# An antibody Fv against a bacterial 4-fold beta flower domain-containing protein

Target sequence: MRLVHLHLKRSVMSNELNPFPENEITPFYDSSGHALFYLHSDGKYFYHYDGTPIAYLYNHQCIISYLGQYLGWLHNGSIIDYKNGRYAFFTSHSSDGVSRPGRKSKPSRSSRQSRPAESSRMSRPSRPSRSSGWSENSNMTFFPNY

Starting Fv, with heavy and light chains each numbered sequentially: VH: QVQLQQSDAELVKPGASVKISCKASGYTFTRHEMHWAKQKPEQGLEWIGYIDPYFGNTKYNEKFKGKATLTADKSSSTAYMQLNSLTSEDSAVYFCKRNHSGHWGQGTTLTVSS VL: DIQMTQSPASLSVSVGETVTITCRASENIRKLLAWYQQKQGKSPQLLVYAASKLADGVPSRFSGSGSGTQYSLKINSLQSEDFGSYYCQHFLGAPFTFGGGTRLEIK

Backbone model:
């Protein structure tokens, strides 16, 4: 077997692991390119730019509300919506998938509020088939209780 | 339908360890956290911790850190709780329960006697 | 840790009566609360989840209510099979503590 075939036959790297560098914030953009929220530099906690804690990243992969709901999962640097399998948000690390608009200027970050307690996680849902196209929830309605 | 079948009652000496099993059937084992609780005779319930069988993540009540170790075997759909350095205070009925549902195991009675 | 204070600790009542059992949480638990029934020598059984939603197969004489820090389980027209122990449990953040229990006995 040739070296090229060995390279092509290697296992697909996990597209669902957090690709974001530690010690940097990561802005998340909606389907129109507006920066709505960010992943804090700890690589775990999501905040709206007004400082509100809105969700956390579970096992480097799943976006969970503080009410314990599975909201989405990471795929190639984007968030996929658990409700419909469509793209909810993207980053500068996003690749493949849906056509992405240009990223607009980020808002100023307000001071982060204290995080609430994490509720017991609900049952992990079956994933809908991932599909091209933007979720109708590519906005802050994605996050319950924001 | 959904069943959580726990291992038989144990009678052990102080200082020993025990491993209690909880075999799940009738549902997709890896989609639900498995929780554990302790109940002393004629007393209330204490939450011990959980395991996520899909990712292997655990969370413990601080009171049980070092006492309990939670594991899961996906291939047998079985969750386990090991209790170490047993004392008479560990004598209780131990339950597994599926998170966010009404499904509990039948309980495993542990008696620690010198 | 969120503490759950359940009352009364015990109650002696007759078939046909109506009872209310309460749980007070040390902080707002956002209706993330379940109620369980436990018969002697058996495992607990879910009655109510999300503070007010009746579990499948549970008779309509059971109802849950409350918000914030105050929650109640109400049993209308007690039946002989309703005697046993009752517990609440919250689900807002680990540890997911239980109330101390209420023993419901026949008078």
């Amino acid at each position: 077997m040739r070296l090229v075939h060995l390279h092509l036959k290697r296992s697909v790297m996990s597209n669902e692991l957090n690709p974001f560098p530690e010690n940097e914030i990561t802005p998340f953009y909606d389907s129109s390119g507006h920066a709505l929220f960010y992943l804090h530099s700890d690589g775990k906690y999501f905040y709206h730019y007004d400082g509100t804690p809105i969700a956390y990243l579970y096992n480097h992969q799943c976006i969970i509300s503080y009410l314990g709901q599975y909201l989405g999962w990471l795929h190639n640097g984007s968030i996929i919506d658990y409700k419909n399998g469509r793209y909810a948000f993207f980053t500068s690390h996003s690749s493949d998938g849906v056509s992405r608009p240009g990223r607009k200027s980020k808002p100023s970050r307000s001071s982060r509020q204290s995080r609430p307690a994490e509720s017991s996680r609900m049952s992990r849902p079956s994933r809908p088939s991932r599909s091209s196209g933007w979720s109708e929830n590519s906005n802050m309605t994605f996050f319950p209780n924001y | 339908q959904v069943q959580l079948q726990q291992s038989d009652a144990e009678l052990v000496k102080p200082g020993a360890s025990v491993k209690i099993s909880c075999k799940a059937s009738g549902y997709t084992f890896t989609r639900h956290e498995m929780h554990w609780a302790k109940q002393k005779p004629e007393q209330g319930l204490e939450w011990i911790g959980y395991i996520d069988p899909y990712f292997g993540n655990t969370k413990y009540n601080e009171k049980f850190k070092g006492k309990a170790t939670l594991t899961a075997d996906k291939s047998s759909s079985t969750a386990y709780m090991q209790l170490n350095s047993l004392t008479s205070e560990d004598s209780a009925v131990y339950f597994c329960k599926r998170n966010h549902s009404g499904h509990w195991g039948q309980g495993t009675t542990l008696t620690v006697s010198s | 840790d969120i503490q759950m204070t359940q009352s009364p600790a015990s109650l002696s009542v007759s078939v046909g009566e109506t009872v209310t059992i309460t749980c007070r949480a040390s902080e707002n638990i956002r209706k993330l609360l379940a109620w369980y029934q436990q018969k002697q020598g058996k495992s607990p059984q879910l009655l109510v989840y999300a503070a007010s939603k009746l579990a499948d197969g549970v008779p309509s004489r059971f109802s849950g209510s409350g918000s914030g820090t105050q929650y109640s389980l109400k049993i209308n027209s007690l039946q002989s099979e309703d005697f046993g122990s009752y517990y609440c449990q919250h689900f807002l953040g680990a540890p997911f503590t239980f109330g101390g229990g209420t023993r419901l006995e026949i008078k």

The complexes described here were modeled, and every binding outcome is a prediction rather than a measurement.

## Heavy N57D

Heavy N57, in CDR-H2, hydrogen-bonded to target Y58 and lay against it. The net result of replacing it with aspartate was much poorer predicted binding than in the starting design. No reliable bound arrangement emerged. Aspartate keeps the shape but trades a hydrogen-bond donor for a negative charge, which may have been unfavorable in this setting.

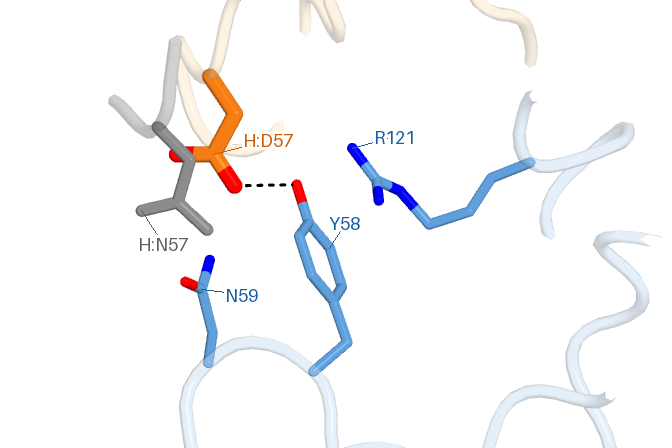
Heavy N57D near target Y58, N59 and R121, with the old side chain gray, the new one orange and target residues blue. Here and below, any dashes link polar atoms that lie close in one sampled model; only those that persist from model to model count as bonds in the text.

## Heavy R31H

In CDR-H1, heavy R31 made a backbone-to-backbone hydrogen bond with target R124, and both bonded to and rested on target S126. With histidine here, the binder was predicted to engage the target less readily. Its placement was uncertain, but a rigid ring may have followed this loop less well than a flexible side chain.

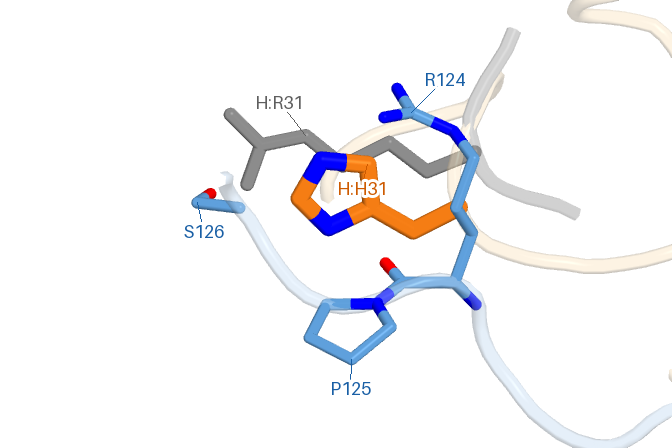
Heavy R31H beside target R124, P125 and S126.

## Heavy H32N, E33Q, Y54Q and H100L

Heavy H32 hydrogen-bonded to target S123, heavy E33 formed a salt bridge with target R121, and heavy Y54 lay against target R124. Heavy H100, in CDR-H3, bonded to target S120 and R121 and contacted target M122. This variant was predicted to bind far worse, and the model could not settle on a complex. Losing the charge pair and the histidine's polar ring were plausible causes, though their effects could not be separated.

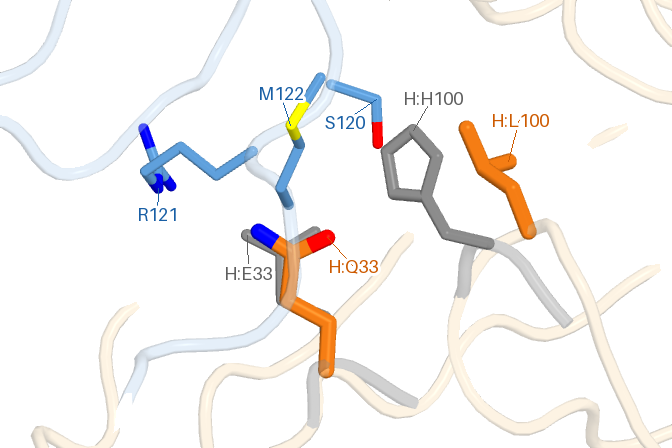
Heavy H100L and E33Q, overlaid on the earlier design's pose, with target S120, R121 and M122.

## Heavy E33P, F55M and N99D with light F96L

Besides heavy E33, this variant changed heavy F55, which nestled against target Y58, N59 and C62, and heavy N99, which hydrogen-bonded to target S120 and the R121 backbone. Light F96, in CDR-L3, rested on target S119 and S120. Predicted binding was severely impaired, with no dependable geometry. The salt bridge, an amide donor and two aromatic surfaces had all been removed at once.

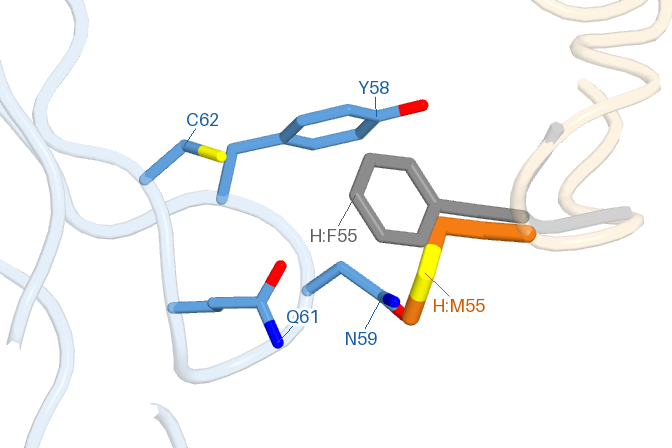
Heavy F55M, overlaid on the earlier design's pose, with target Y58, N59, Q61 and C62.

## Light R30K

Light R30, in CDR-L1, only grazed target P116. Lysine at this position gave much poorer predicted binding and no trustworthy complex. The charge was conserved, and so faint a contact did not explain the loss.

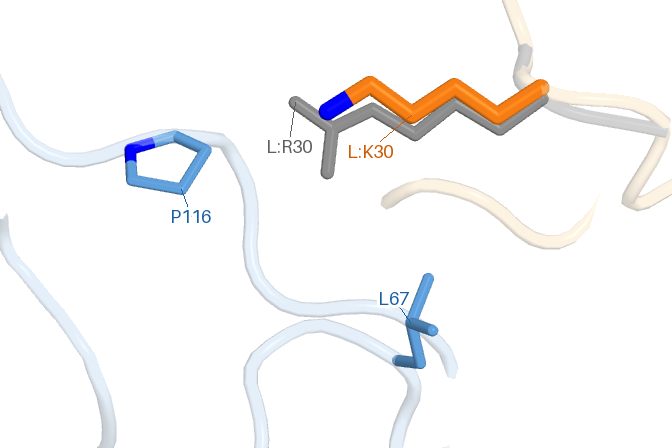
Light R30K, overlaid on the earlier design's pose, with target L67 and P116.

## Heavy Y54F and F55W with light F91E and F96Y

These replacements changed the rings of heavy Y54, heavy F55 and light F96, which met target R124, the Y58 patch and S119–S120, respectively. The fourth site, light F91, shared a backbone hydrogen bond with target S120. The binder was now expected to engage the target far less readily, and its position was unresolved. The bulk of tryptophan or the charge of glutamate may have interfered, but neither was tested alone.

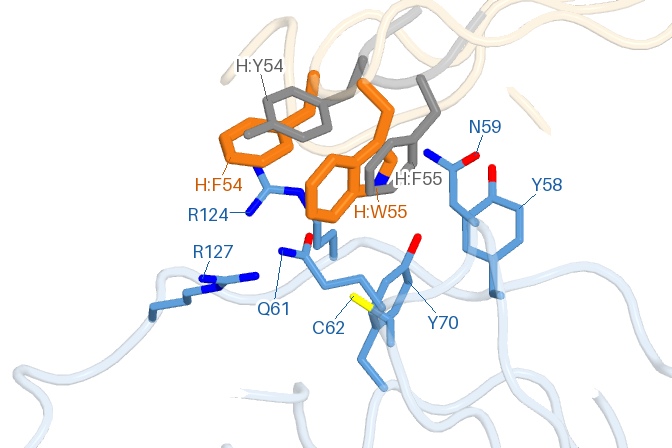
Heavy F55W and Y54F with target Y58, N59, Q61, C62, Y70, R124 and R127.

## Heavy Y50F with light L32E, F91Y and L92D

Heavy Y50 hydrogen-bonded to target R121, and light F91 to the target S120 backbone. Light L32 brushed target L67 and S119, while light L92 skimmed target A117, E118 and S119. The variant bound far worse in prediction, without a well-defined complex. Possible reasons included the lost tyrosine hydroxyl and two new acids in the neighborhood of target E118.

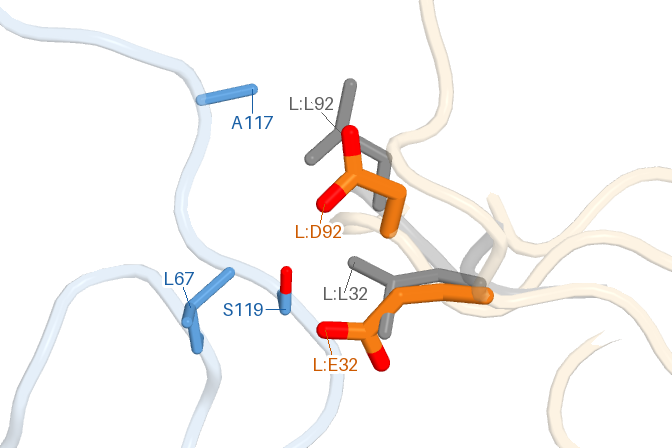
Light L32E and L92D, overlaid on the earlier design's pose, with target L67, A117 and S119.

## Heavy H32T, N57T, N99W and H100Y

All four original residues made hydrogen bonds: heavy H32 to target S123, heavy N57 to target Y58, and heavy N99 and H100 to target S120 and R121. Computed binding under these replacements was greatly impaired. No firm placement resulted, and two larger rings in CDR-H3 may have crowded the target loop.

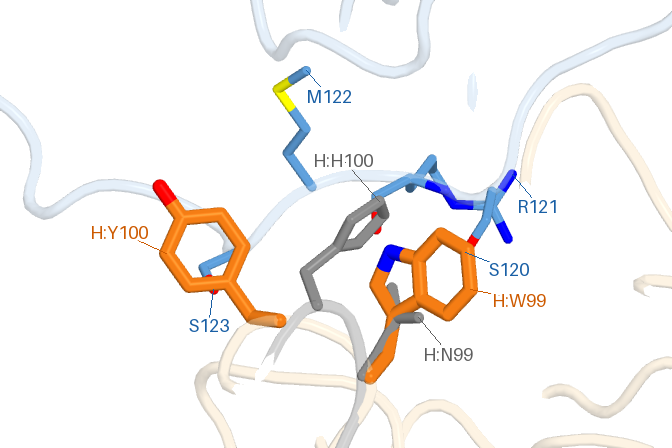
Heavy H100Y and N99W, overlaid on the earlier design's pose, with target S120, R121, M122 and S123.

## Heavy Y50F and F55L with light F91L and L92Q

Here the original residues were heavy Y50 at target R121, heavy F55 at the target Y58 patch, light F91 at target S120, and light L92 at the edge of target A117–S119. The outcome was much poorer predicted binding, with the complex left undetermined. Removing a hydroxyl and two flat rings may have cost both bonding and fit.

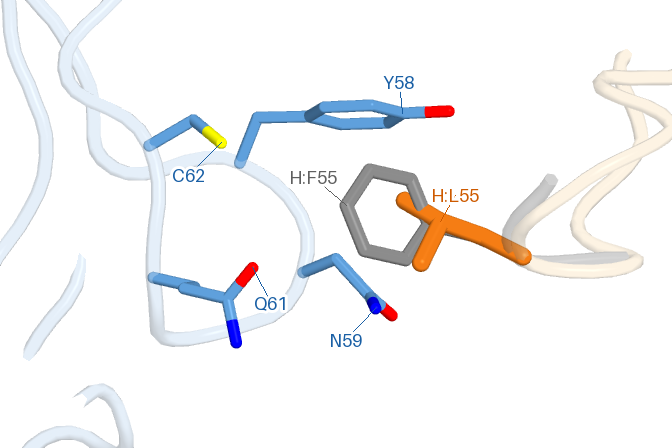
Heavy F55L, overlaid on the earlier design's pose, with target Y58, N59, Q61 and C62.

## Heavy T28R, N99L and H100I with light R30A

Heavy T28 had no persistent target contact and light R30 only a faint one with target P116, whereas heavy N99 and H100 bonded to target S120 and R121. This binder was predicted to engage the target much less readily and could not be placed reliably. Leucine and isoleucine side chains cannot form hydrogen bonds, so the CDR-H3 changes were likely contributors.

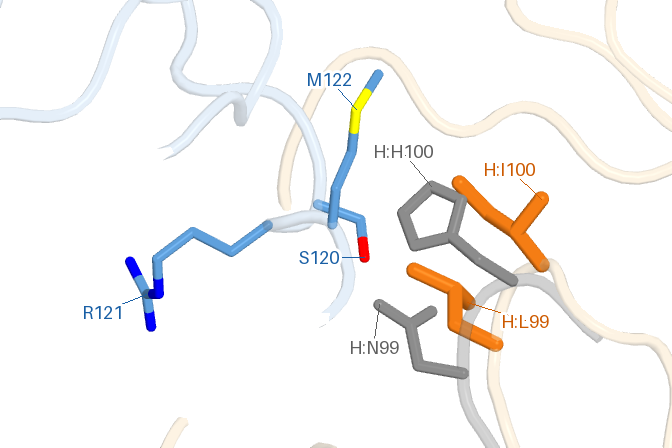
Heavy H100I and N99L, overlaid on the earlier design's pose, with target S120, R121 and M122.

## Heavy R31Q

Glutamine replaced heavy R31, the residue that contacted target R124 and S126 in the starting design. The variant was predicted to bind far better and became the current lead.

Heavy Q31 no longer rested on target S126, but it kept hydrogen bonds to both partners and added another to the target R124 backbone. Heavy H100 also settled against target S120. A flexible, neutral amide probably suited this arginine-rich loop: it could donate and accept hydrogen bonds without arginine's like charge or histidine's rigidity.

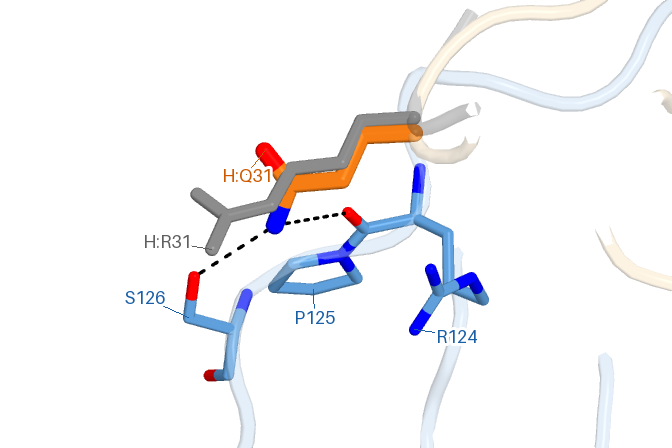
Heavy R31Q beside target R124, P125 and S126.

## Light F91Y

In the current lead, light F91 lay against target S120 and shared a backbone hydrogen bond with it. With tyrosine, predicted binding was impaired. Light Y91 kept that bond and gained one from its backbone to target S119, but lost the close fit against target S120. That fit may have been worth more than the added bond.

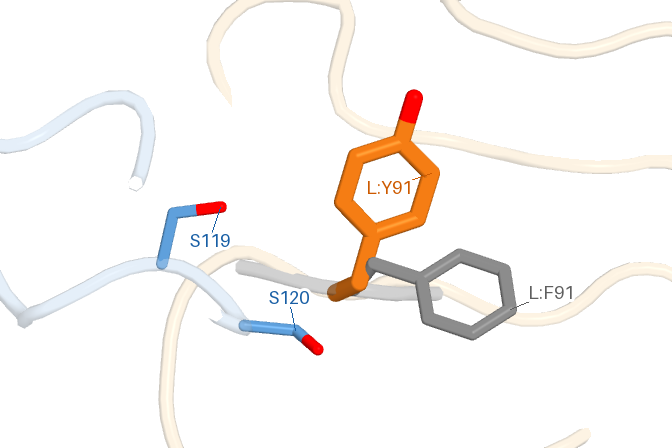
Light F91Y beside target S119 and S120.

## Heavy T30V, D52T, Y54L and N99Y

The backbone of heavy T30 bonded to target R124, against which heavy Y54 lay. Heavy D52 bonded to target Y58, and heavy N99 to target S120 and R121. Together, the replacements gave much poorer predicted binding than the current lead and no credible complex. Disturbing the target loop contacts and the Y58 patch simultaneously may have left too little to orient the binder.

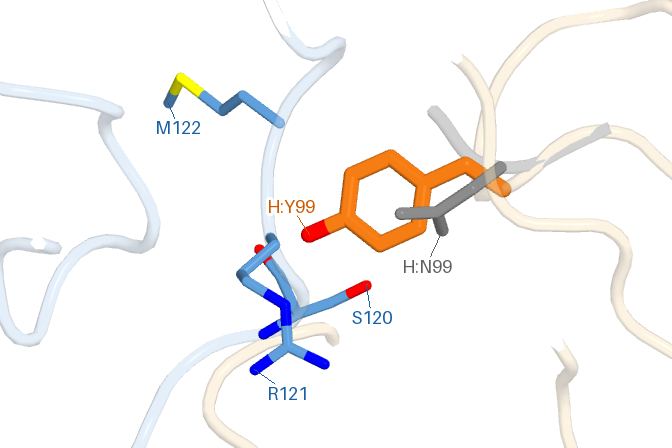
Heavy N99Y, overlaid on the earlier design's pose, with target S120, R121 and M122.

## Heavy T30Y and F55L with light R30K and F91T

Heavy T30 met target R124, heavy F55 covered target Y58, N59, Q61 and C62, and light F91 met target S120. Light R30 grazed target L67 and N145. The binder was now expected to engage the target far less readily, with its orientation unclear. Light R30K had already been costly alone in the starting design, and losing two phenylalanines may have added to the penalty.

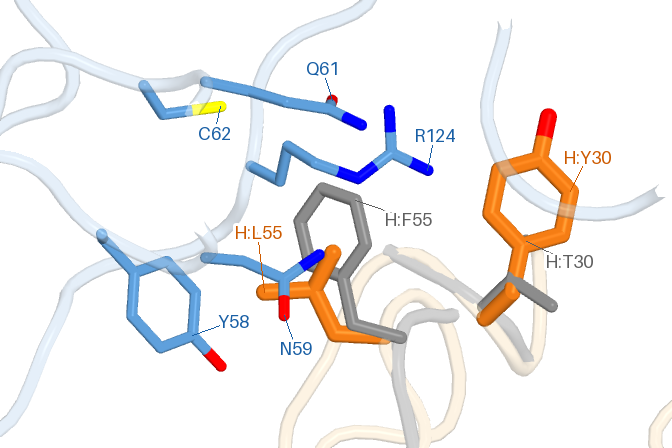
Heavy F55L and T30Y, overlaid on the earlier design's pose, with target Y58, N59, Q61, C62 and R124.

## Heavy Y50F, Y54R and F55G with light F91L

Heavy Y50 and Y54 contacted target R121 and R124, respectively, heavy F55 covered the target Y58 patch, and light F91 adjoined target S120. This variant was predicted to bind far worse and yielded no dependable structure. Glycine offered no side chain to cover the patch, and the new arginine may have repelled target R124.

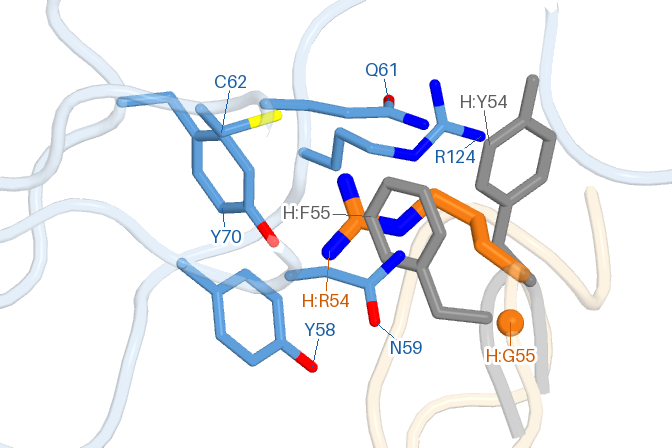
Heavy F55G and Y54R, overlaid on the earlier design's pose, with target Y58, N59, Q61, C62, Y70 and R124.

## Heavy G56D and N57D with light L92Q and F96Y

Heavy G56 made no lasting target contact, while heavy N57 lay on target Y58 and bonded to target Y58 and N59. Light L92 skimmed target A117–S119, and light F96 rested on target S119 and S120. Predicted binding improved, and all four replacements joined heavy Q31 in the current lead.

Heavy D56 remained out of steady contact, and heavy D57 kept the target Y58 contacts but not the bond to target N59. Light Q92 settled against target A117 and bonded through its backbone to target S119. Light Y96 stayed against target S120 and bonded to its backbone, while light R30 gained a bond to target S119.

The richer light-chain network may have explained the gain, although no replacement was isolated in this background. Heavy N57D had been strongly unfavorable alone in the starting design, so its effect was apparently either offset or dependent on context.

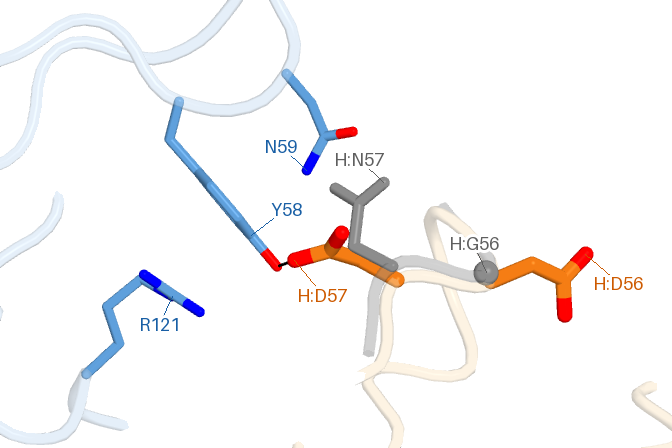
Heavy N57D and G56D near target Y58, N59 and R121.

## Heavy D52Y

Heavy D52 hydrogen-bonded to target Y58. Tyrosine here gave much poorer predicted binding than the current lead, and no reliable arrangement. A large ring probably could not substitute for the compact carboxylate.

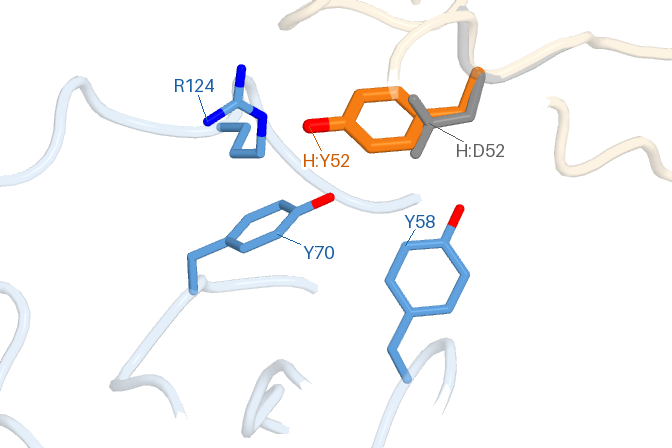
Heavy D52Y, overlaid on the earlier design's pose, with target Y58, Y70 and R124.

## What the predictions favored

The best design carried heavy R31Q, G56D and N57D with light L92Q and F96Y. It had a confidently modeled interface and far better predicted binding than the start.

Final sequence: VH: QVQLQQSDAELVKPGASVKISCKASGYTFTQHEMHWAKQKPEQGLEWIGYIDPYFDDTKYNEKFKGKATLTADKSSSTAYMQLNSLTSEDSAVYFCKRNHSGHWGQGTTLTVSS VL: DIQMTQSPASLSVSVGETVTITCRASENIRKLLAWYQQKQGKSPQLLVYAASKLADGVPSRFSGSGSGTQYSLKINSLQSEDFGSYYCQHFQGAPYTFGGGTRLEIK

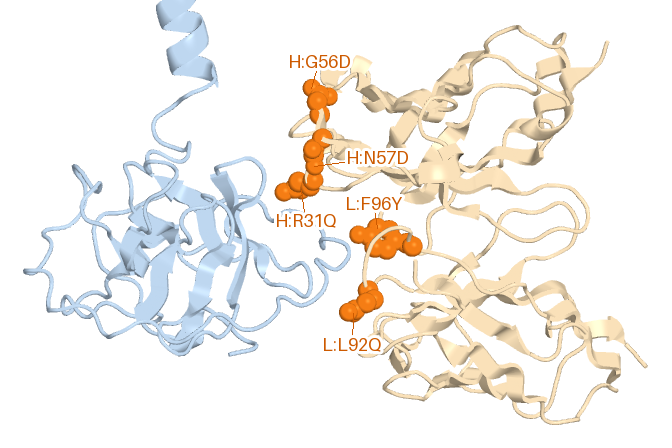
The whole final complex, with the target pale blue, the binder pale orange and side chains that differ from the start as orange spheres.

Along the target loop from A117 to S126, the predictions favored hydrogen-bonding side chains. The clearest case was a neutral amide at heavy 31, facing target R124 and S126. The best design also kept heavy E33 and Y50 on target R121, heavy H32 on target S123, heavy Y54 against target R124, and polar heavy N99 and H100 at target S120–R121, although these were only tested in groups.

On the light chain, the predictions favored phenylalanine over tyrosine at 91 and arginine over lysine at 30. In the final model, light R30 reached target Y66, L67, A117 and S119. Light Q92 and Y96 were favored only as part of a combination. At the target Y58 patch, the preferred arrangement was a small acceptor at heavy 52 beside a phenylalanine at heavy 55.

The predictions argued against histidine at heavy 31, a bulky ring at heavy 52, and heavy N57D alone in the starting background. They also disfavored every combination that removed the salt bridge to target R121 or put large or nonpolar residues at heavy 99 and 100.